# Nanobody design against a DUF732 domain-containing protein

The nanobody covered a largely helical surface of its target, a DUF732 domain-containing protein. Alanine, valine and glycine formed a nonpolar patch there, bordered by aromatic and charged side chains. All structures and outcomes described here were computed, and none was measured in an experiment.

Target sequence: MRVTASLATLLILVGCGSSEDENKLTTKDKAYVKVVREEITGVQDMSDEKLVALAITACEVSSSGENFFETIRKISAYNLTESDASYLTGAAFAAYCPENLEKLDQ

Starting nanobody: EVQLVESGGGLVQPGRSLTLSCAASGFTISNKITGWYRQAPGKQRELVAAILLAIISYADSVKGRFTISRDNAKNSIYLQMNSLRPEDTALYYCAAAPFYSPLVYWGQGTQVTVSS

Predicted starting complex, target first:
């Protein structure tokens, strides 16, 4: 079982997306997931919750002091190409830790 | 070649509004990280707002007062700045990451001065 990082509930304008009752994605989580699924292909077998958790991981790695390239390397270990990991990391920063956007050239 | 051209800065009184514009050329902004940064005299440059497709983020100091938007047809982003305060005085930069990082492009900046 993976624990959700945050409990924020926003139902649904989209109709029914979720299977689990208690751990609904926030509006920001849904925007992030939509962007990542539209723009990269290597995440098709990951759940929405896993994608959000990976974004939080990227933010945590970056905030602990790792530069952008080291963060990408760690994210790519989740069976992603470096290109997909790079995009996912940039999207994660934009959505969850925008203060790290200044690191995109490091 | 990538270019970002800001406009709309100026001198305004506190409480007033301004809209900044940034026109991009040399790439399509619709699926790229773009945003606004500002640098006040003697301070480090800071993020104001960023947009990537449906993702929008703001610095805490501007939430509720500033709105970033994107017009894909004009290949431009905007920053609507309401309820301006002297603390918003800064050189405002448009920025984009038009290719896979690590390459970020910056505009020349447009000055916003909020003073009585």
């Amino acid at each position: 079982m993976r624990v959700t990082a945050s409990l924020a509930t926003l139902l649904i304008l989209v109709g029914c997306g979720s299977s689990e009752d208690e751990n609904k994605l926030t509006t920001k989580d849904k925007a992030y997931v939509k962007v990542v699924r539209e723009e990269i292909t290597g995440v098709q077998d990951m759940s929405d919750e896993k994608l959000v958790a990976l974004a939080i991981t990227a933010c945590e790695v970056s905030s602990s002091g790792e530069n952008f390239f080291e963060t990408i390397r760690k994210i790519s270990a989740y069976n992603l190409t470096e290109s997909d990991a790079s995009y996912l990391t940039g999207a994660a920063f934009a959505a969850y830790c925008p203060e790290n956007l200044e690191k995109l050239d490091q | 070649e990538v270019q970002l051209v800001e406009s709309g800065g100026g001198l305004v009184q506190p409480g007033r509004s301004l809209t900044l514009s940034c026109a991009a050329s040399g790439f399509t902004i619709s699926n790229k990280i773009t945003g606004w940064y500002r640098q006040a005299p003697g301070k480090q440059r800071e993020l104001v707002a960023a947009i990537l497709l449906a993702i929008i983020s703001y610095a805490d100091s501007v939430k509720g007062r500033f709105t970033i938007s994107r017009d894909n047809a004009k290949n431009s982003i905007y920053l609507q700045m309401n309820s301006l305060r002297p603390e918003d005085t800064a050189l405002y930069y448009c920025a984009a990451a038009p290719f896979y990082s690590p390459l970020v492009y910056w505009g020349q900046g447009t000055q916003v001065t909020v003073s009585s």

Numbering is sequential along each chain rather than following an antibody scheme. Initially, the binder's CDR2 residues Leu52 and Ile55 lay over target Val35 and nearby alanines, CDR1 reached target Glu39, and CDR3 met target Phe69, Tyr87, Leu104 and Asp105. Each mutant was made from the template, meaning the best binder up to that point.

## Leu52 to Trp, Ser57 to Met, Ala97 to Tyr

The predicted effect was negative, and the mutant could not be placed reliably. Leu52 had rested on target Val35, Ala91 and Ala94, while Ser57 had hydrogen-bonded to target Lys28 and the Ala94 backbone. Crowding or lost hydrogen bonds may have been responsible.

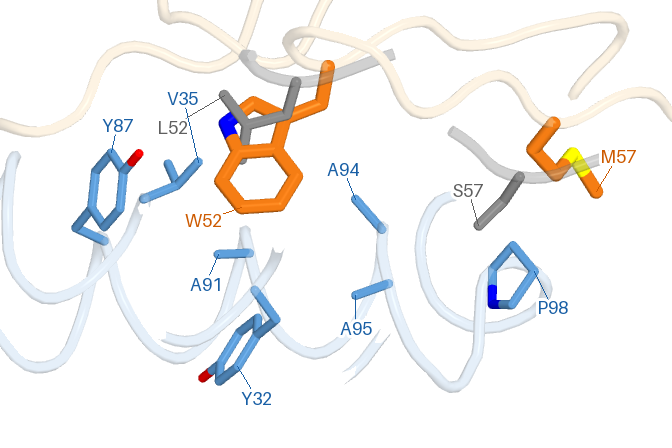
Leu52 to Trp and Ser57 to Met near target Val35, Ala94 and Pro98, with old side chains gray, new ones orange and target residues blue. These views use one predicted model apiece and draw its polar contacts as dashes; the description keeps to bonds found in a majority of the models.

## Ala50 to Leu, Leu53 to Phe, Ile56 to Trp

These mutations had a strongly negative predicted effect. Leu53 had contacted target Val35 and Glu39, whereas the other two only grazed the surface. All three grew larger, suggesting crowding, but no dependable complex emerged to show it.

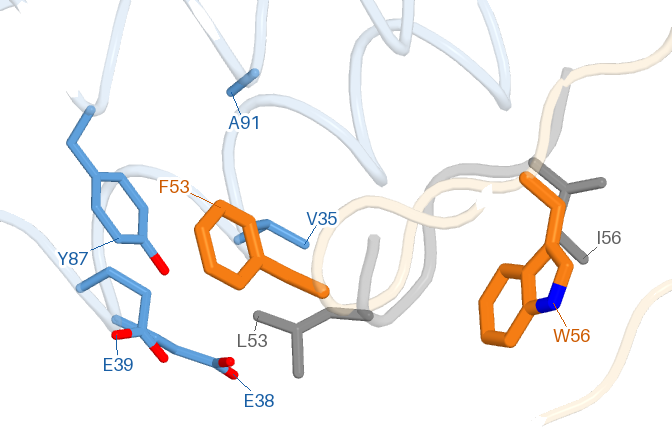
Leu53 to Phe and Ile56 to Trp, with target Val35, Glu38 and Glu39.

## Leu52 to Asn, Leu53 to Ile

The prediction was strongly negative, with the binding geometry unresolved. Both leucines had leaned on target Val35. A polar amide may suit that patch poorly, although isoleucine's different branching could also have mattered.

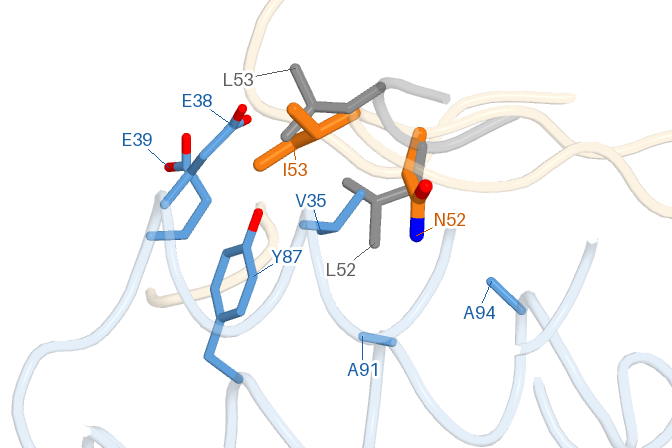
Leu52 to Asn and Leu53 to Ile, overlaid on the template's pose near target Val35 and Ala91.

## Ala54 to Met, Ile55 to Met, Pro102 to Trp

Together these were strongly negative in the prediction and left no trustworthy pose. Ile55 had nestled among target Ala31, Tyr32, Val35, Ala94 and Ala95, and Pro102 against target Phe69 and Asp105. Longer or bulkier replacements may have spoiled either fit.

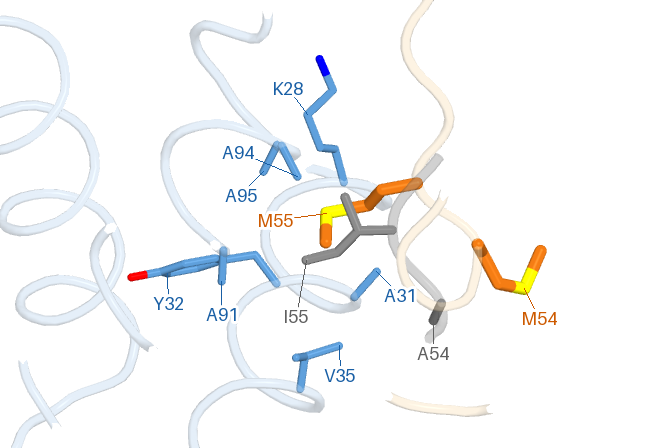
Ile55 to Met and Ala54 to Met beside target Ala31, Tyr32 and Val35.

## Ile55 to Asn, Pro102 to Arg

This pair's predicted effect was strongly negative, and its placement was uncertain. Polar groups replaced hydrocarbon that had touched target Tyr32 and Phe69, and burying them would probably be costly.

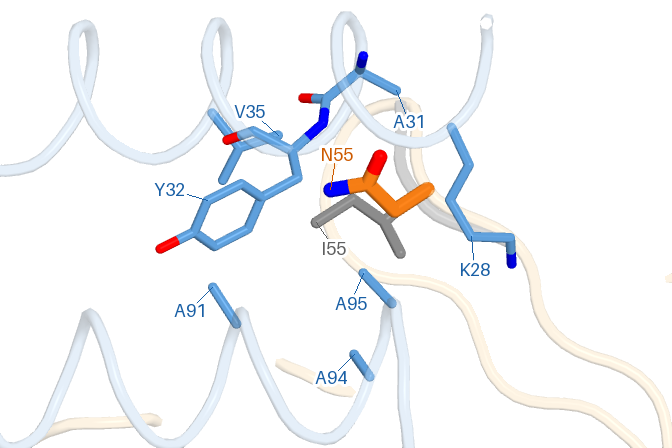
Ile55 to Asn, superimposed on the template's pose among target Tyr32, Val35 and Ala94.

## Leu52 to Thr, Tyr100 to Ser, Val104 to Leu

The computed effect was strongly negative, without a reliable complex. Shorter side chains may have lost the contacts of Leu52 with target Val35 and of Tyr100 with target Tyr87. The role of the binder's new Leu104 could not be separated.

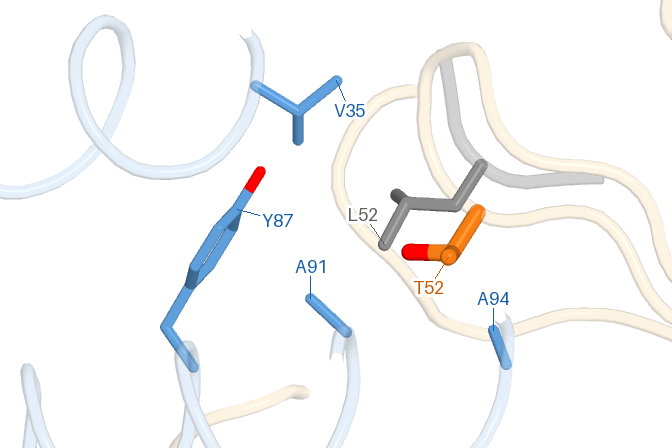
Leu52 to Thr near target Val35, Ala91 and Ala94.

## Ile55 to Lys, Ser101 to Phe, Pro102 to Tyr

A strongly negative predicted effect followed, and the binder's position was unclear. Lysine brought charge to a position facing nonpolar target residues, while two aromatic rings enlarged CDR3. Either change might have disrupted the interface.

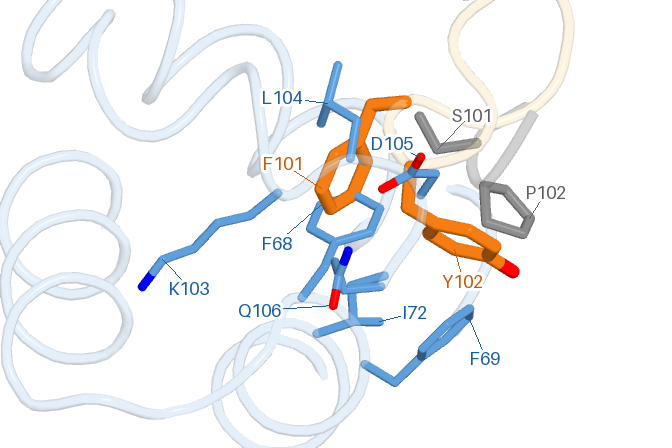
Pro102 to Tyr and Ser101 to Phe, overlaid on the template's pose near target Phe68 and Phe69.

## Ala54 to Glu, Ser57 to His, Ser101 to Arg

The predicted effect was neutral, so the template stayed. Glu54 met target Ala31, His57 kept serine's contact with target Pro98 but lost its hydrogen bonds, and Arg101 found no lasting partner. Gains in CDR1 packing may have offset losses at binder Tyr37, Leu47 and Leu53.

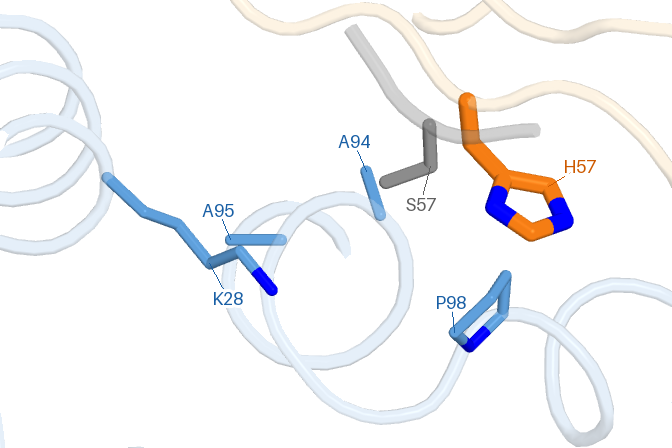
Ser57 to His beside target Lys28, Ala94 and Pro98.

## Asn31 to Gly, Ser57 to Asp, Tyr100 to Arg

This combination was predicted to be strongly negative. The original residues had engaged target Glu39, Ala94 and Tyr87, respectively. Aspartate cannot donate a side-chain hydrogen bond as serine does, a possible cost, but without a credible pose the cause remained open.

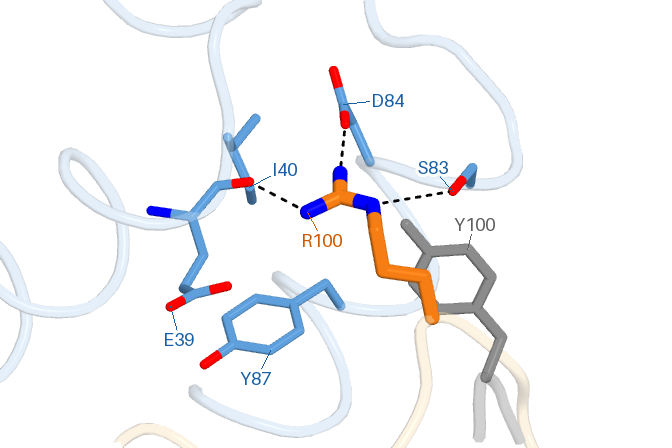
Tyr100 to Arg near target Ser83, Asp84 and Tyr87.

## Leu103 to Ile

Isoleucine's predicted effect was neutral, and it was not kept. Leu103 had lacked a stable partner, and Ile103 only brushed target Leu104 and Asp105. Binder Tyr100 gained contact with target Ser83 without evident benefit.

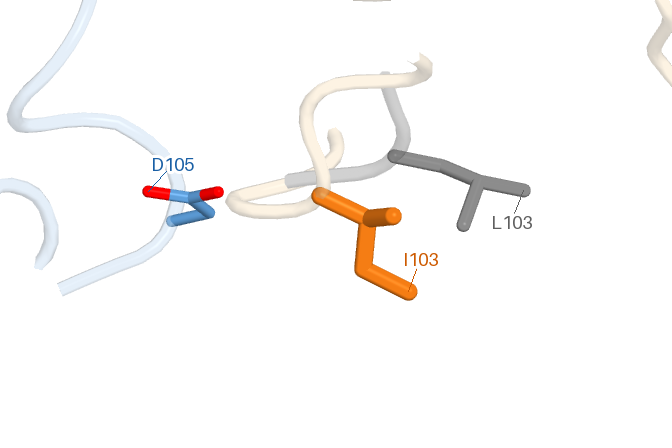
Leu103 to Ile beside target Asp105.

## Val104 to Ser

Serine had a positive predicted effect and entered the template. It gave up valine's packing against target Leu104 and Asp105. Elsewhere, framework Arg45 gained a salt bridge to target Glu102, and binder Pro102 reached target Phe68 and Leu104. The smaller residue perhaps let its surroundings settle closer.

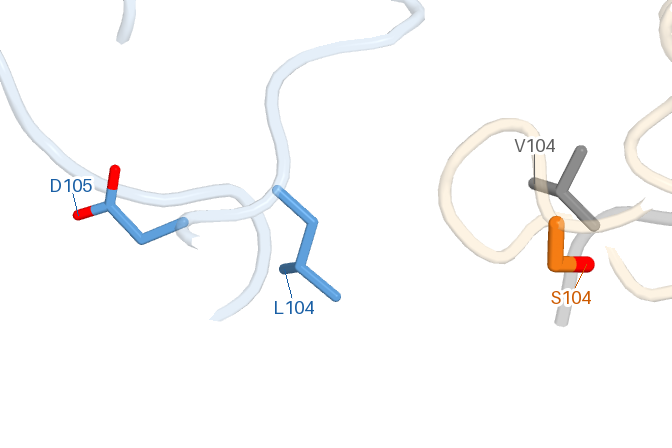
Val104 to Ser beside target Leu104 and Asp105.

## Asn31 to His, Leu53 to Tyr, Tyr100 to Val

The prediction for this mutant was negative. His31 lost asparagine's hydrogen bond to target Glu39 but made a backbone bond to target Tyr87, while Tyr53 gained a bond to that glutamate. Val100 lacked tyrosine's packing against target Tyr87, and the binder's Arg45 salt bridge disappeared. The losses apparently outweighed the gains.

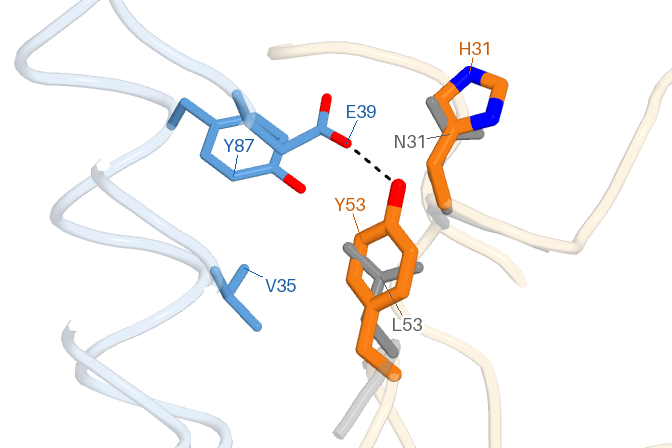
Leu53 to Tyr and Asn31 to His near target Val35, Glu39 and Tyr87.

## Asn31 to Gly, Ser57 to Tyr, Pro98 to Asp

Here the predicted effect was strongly negative, with no convincing pose. Ser57 had bonded to the backbone of target Ala94 and Ala95, where tyrosine may not fit. Binder Pro98 had no persistent contact but might have supported CDR3's shape.

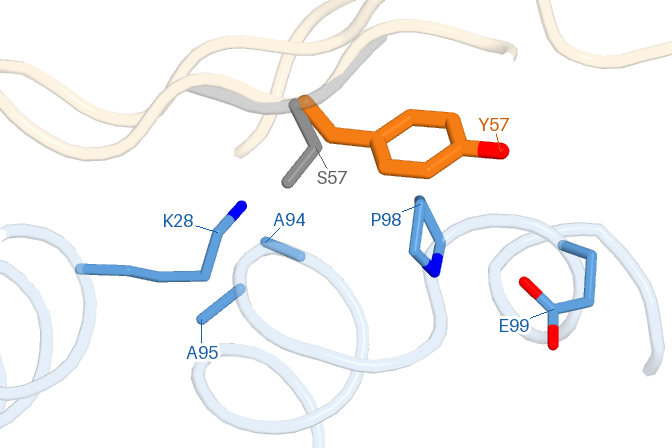
Ser57 to Tyr, superimposed on the template's pose near target Ala94, Ala95 and Pro98.

## Ser30 to Arg, Ala54 to Glu

The predicted effect was positive, and both mutations were carried forward. Two largely idle positions formed salt bridges, Arg30 with target Glu39 and Glu54 with target Lys34, although Glu54 also approached the like-charged target Glu38. Charge pairing plausibly helped, but neither mutation was tested alone, and Glu54 had earlier appeared in a neutral mutant.

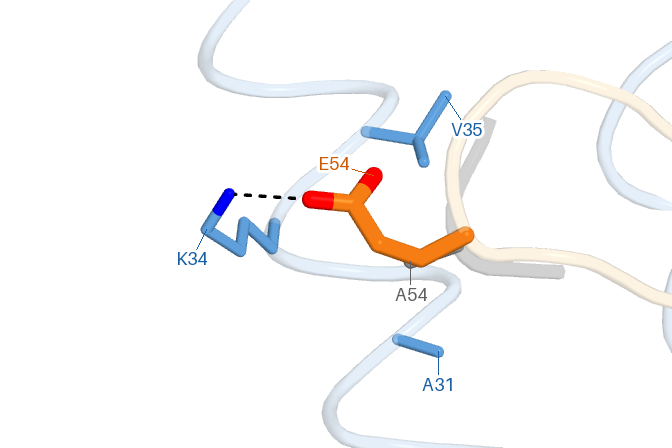
Ala54 to Glu beside target Ala31, Lys34 and Val35.

## Ala97 to Asn, Phe99 to Leu, Tyr100 to Arg

With a positive predicted effect, this mutant became the template. The replaced residues had made little contact in the preceding template. Now Asn97 touched target Leu104, and Leu99 lay against target Tyr87, Gly90 and Leu104. Arg100 formed a salt bridge with target Asp84, rested on target Tyr87, and hydrogen-bonded to target Ser83 and the Glu39 backbone.

Arginine's long stem and charged tip seemed suited to this aromatic, acidic site. It had also appeared in a strongly negative mutant, so the accompanying residues probably mattered.

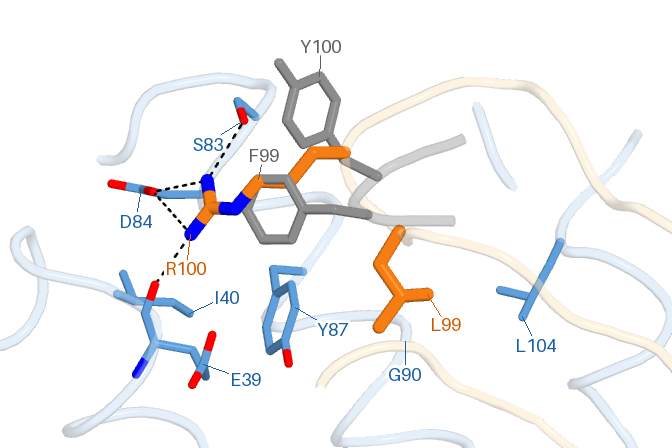
Tyr100 to Arg and Phe99 to Leu among target Asp84, Tyr87 and Gly90.

## Ile33 to Leu, Leu53 to Gly, Ser57 to His

These mutations were positive in the prediction and were all retained. Leu33 touched target Leu101 and Leu104 more lightly, Gly53 gave up target Val35 and Glu39, and His57 kept only the packing against target Pro98. Meanwhile, binder Asn31 gained contacts with target Val35 and Glu38, and Leu99 formed a backbone hydrogen bond with target Tyr87. Glycine may have made room for Asn31, but the contacts did not clearly explain the gain.

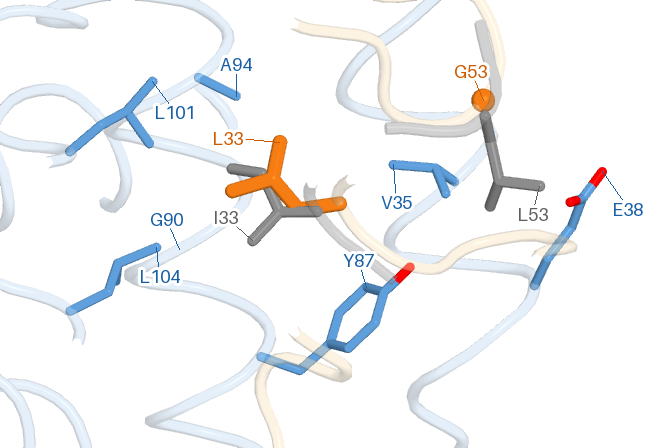
Ile33 to Leu and Leu53 to Gly, with target Val35, Leu101 and Leu104.

## Asn31 to Gly, Leu103 to Val

The predicted effect was neutral, leaving the template unchanged. Gly31 kept the backbone bond to target Tyr87 but lost contacts with target Val35, Glu38 and Glu39, suggesting these were dispensable here. Binder position 103 remained disengaged.

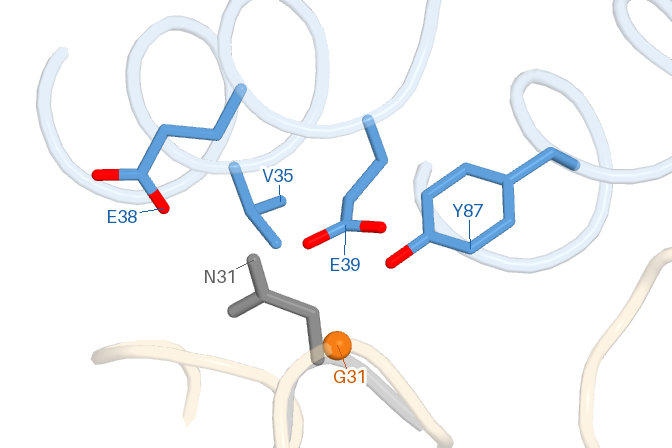
Asn31 to Gly near target Glu38, Glu39 and Tyr87.

## The resulting design and the target's preferences

The best design combined Ser30 to Arg, Ile33 to Leu, Leu53 to Gly, Ala54 to Glu, Ser57 to His, Ala97 to Asn, Phe99 to Leu, Tyr100 to Arg and Val104 to Ser. Their predicted effect relative to the start was strongly positive, and the interface was modelled with confidence.

Final nanobody: EVQLVESGGGLVQPGRSLTLSCAASGFTIRNKLTGWYRQAPGKQRELVAAILGEIIHYADSVKGRFTISRDNAKNSIYLQMNSLRPEDTALYYCAANPLRSPLSYWGQGTQVTVSS

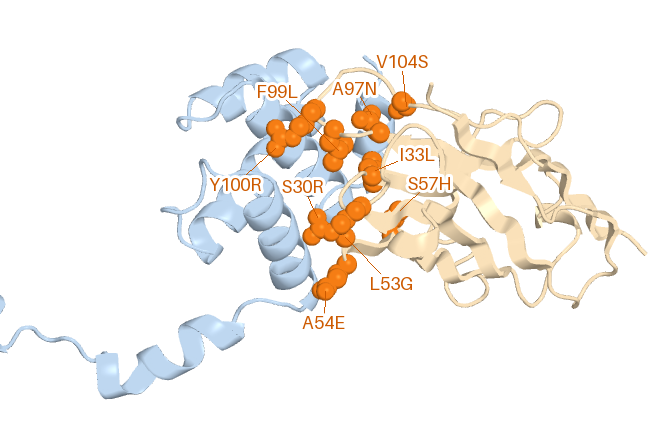
The final complex, with the target pale blue, the binder pale orange and mutated side chains as orange spheres.

The predictions favored an aliphatic centre, with binder Leu52 and Ile55 covering target Tyr32, Val35 and nearby alanines. Around it they favored complementary charges: Arg30 by target Glu38 (its final partner), Glu54 by target Lys34, and Arg100 by target Asp84. In CDR3, the preferred arrangement put nonpolar Leu99 against target Tyr87 and Gly90, compact Pro102 against target Phe69, and small, polar Ser104 in a hydrogen bond with target Asp105. Only that serine's benefit was isolated.

The predictions argued against polar or bulkier replacements at binder positions 52, 55 and 102. Every mutant altering one of them fared worse, although each carried other mutations too.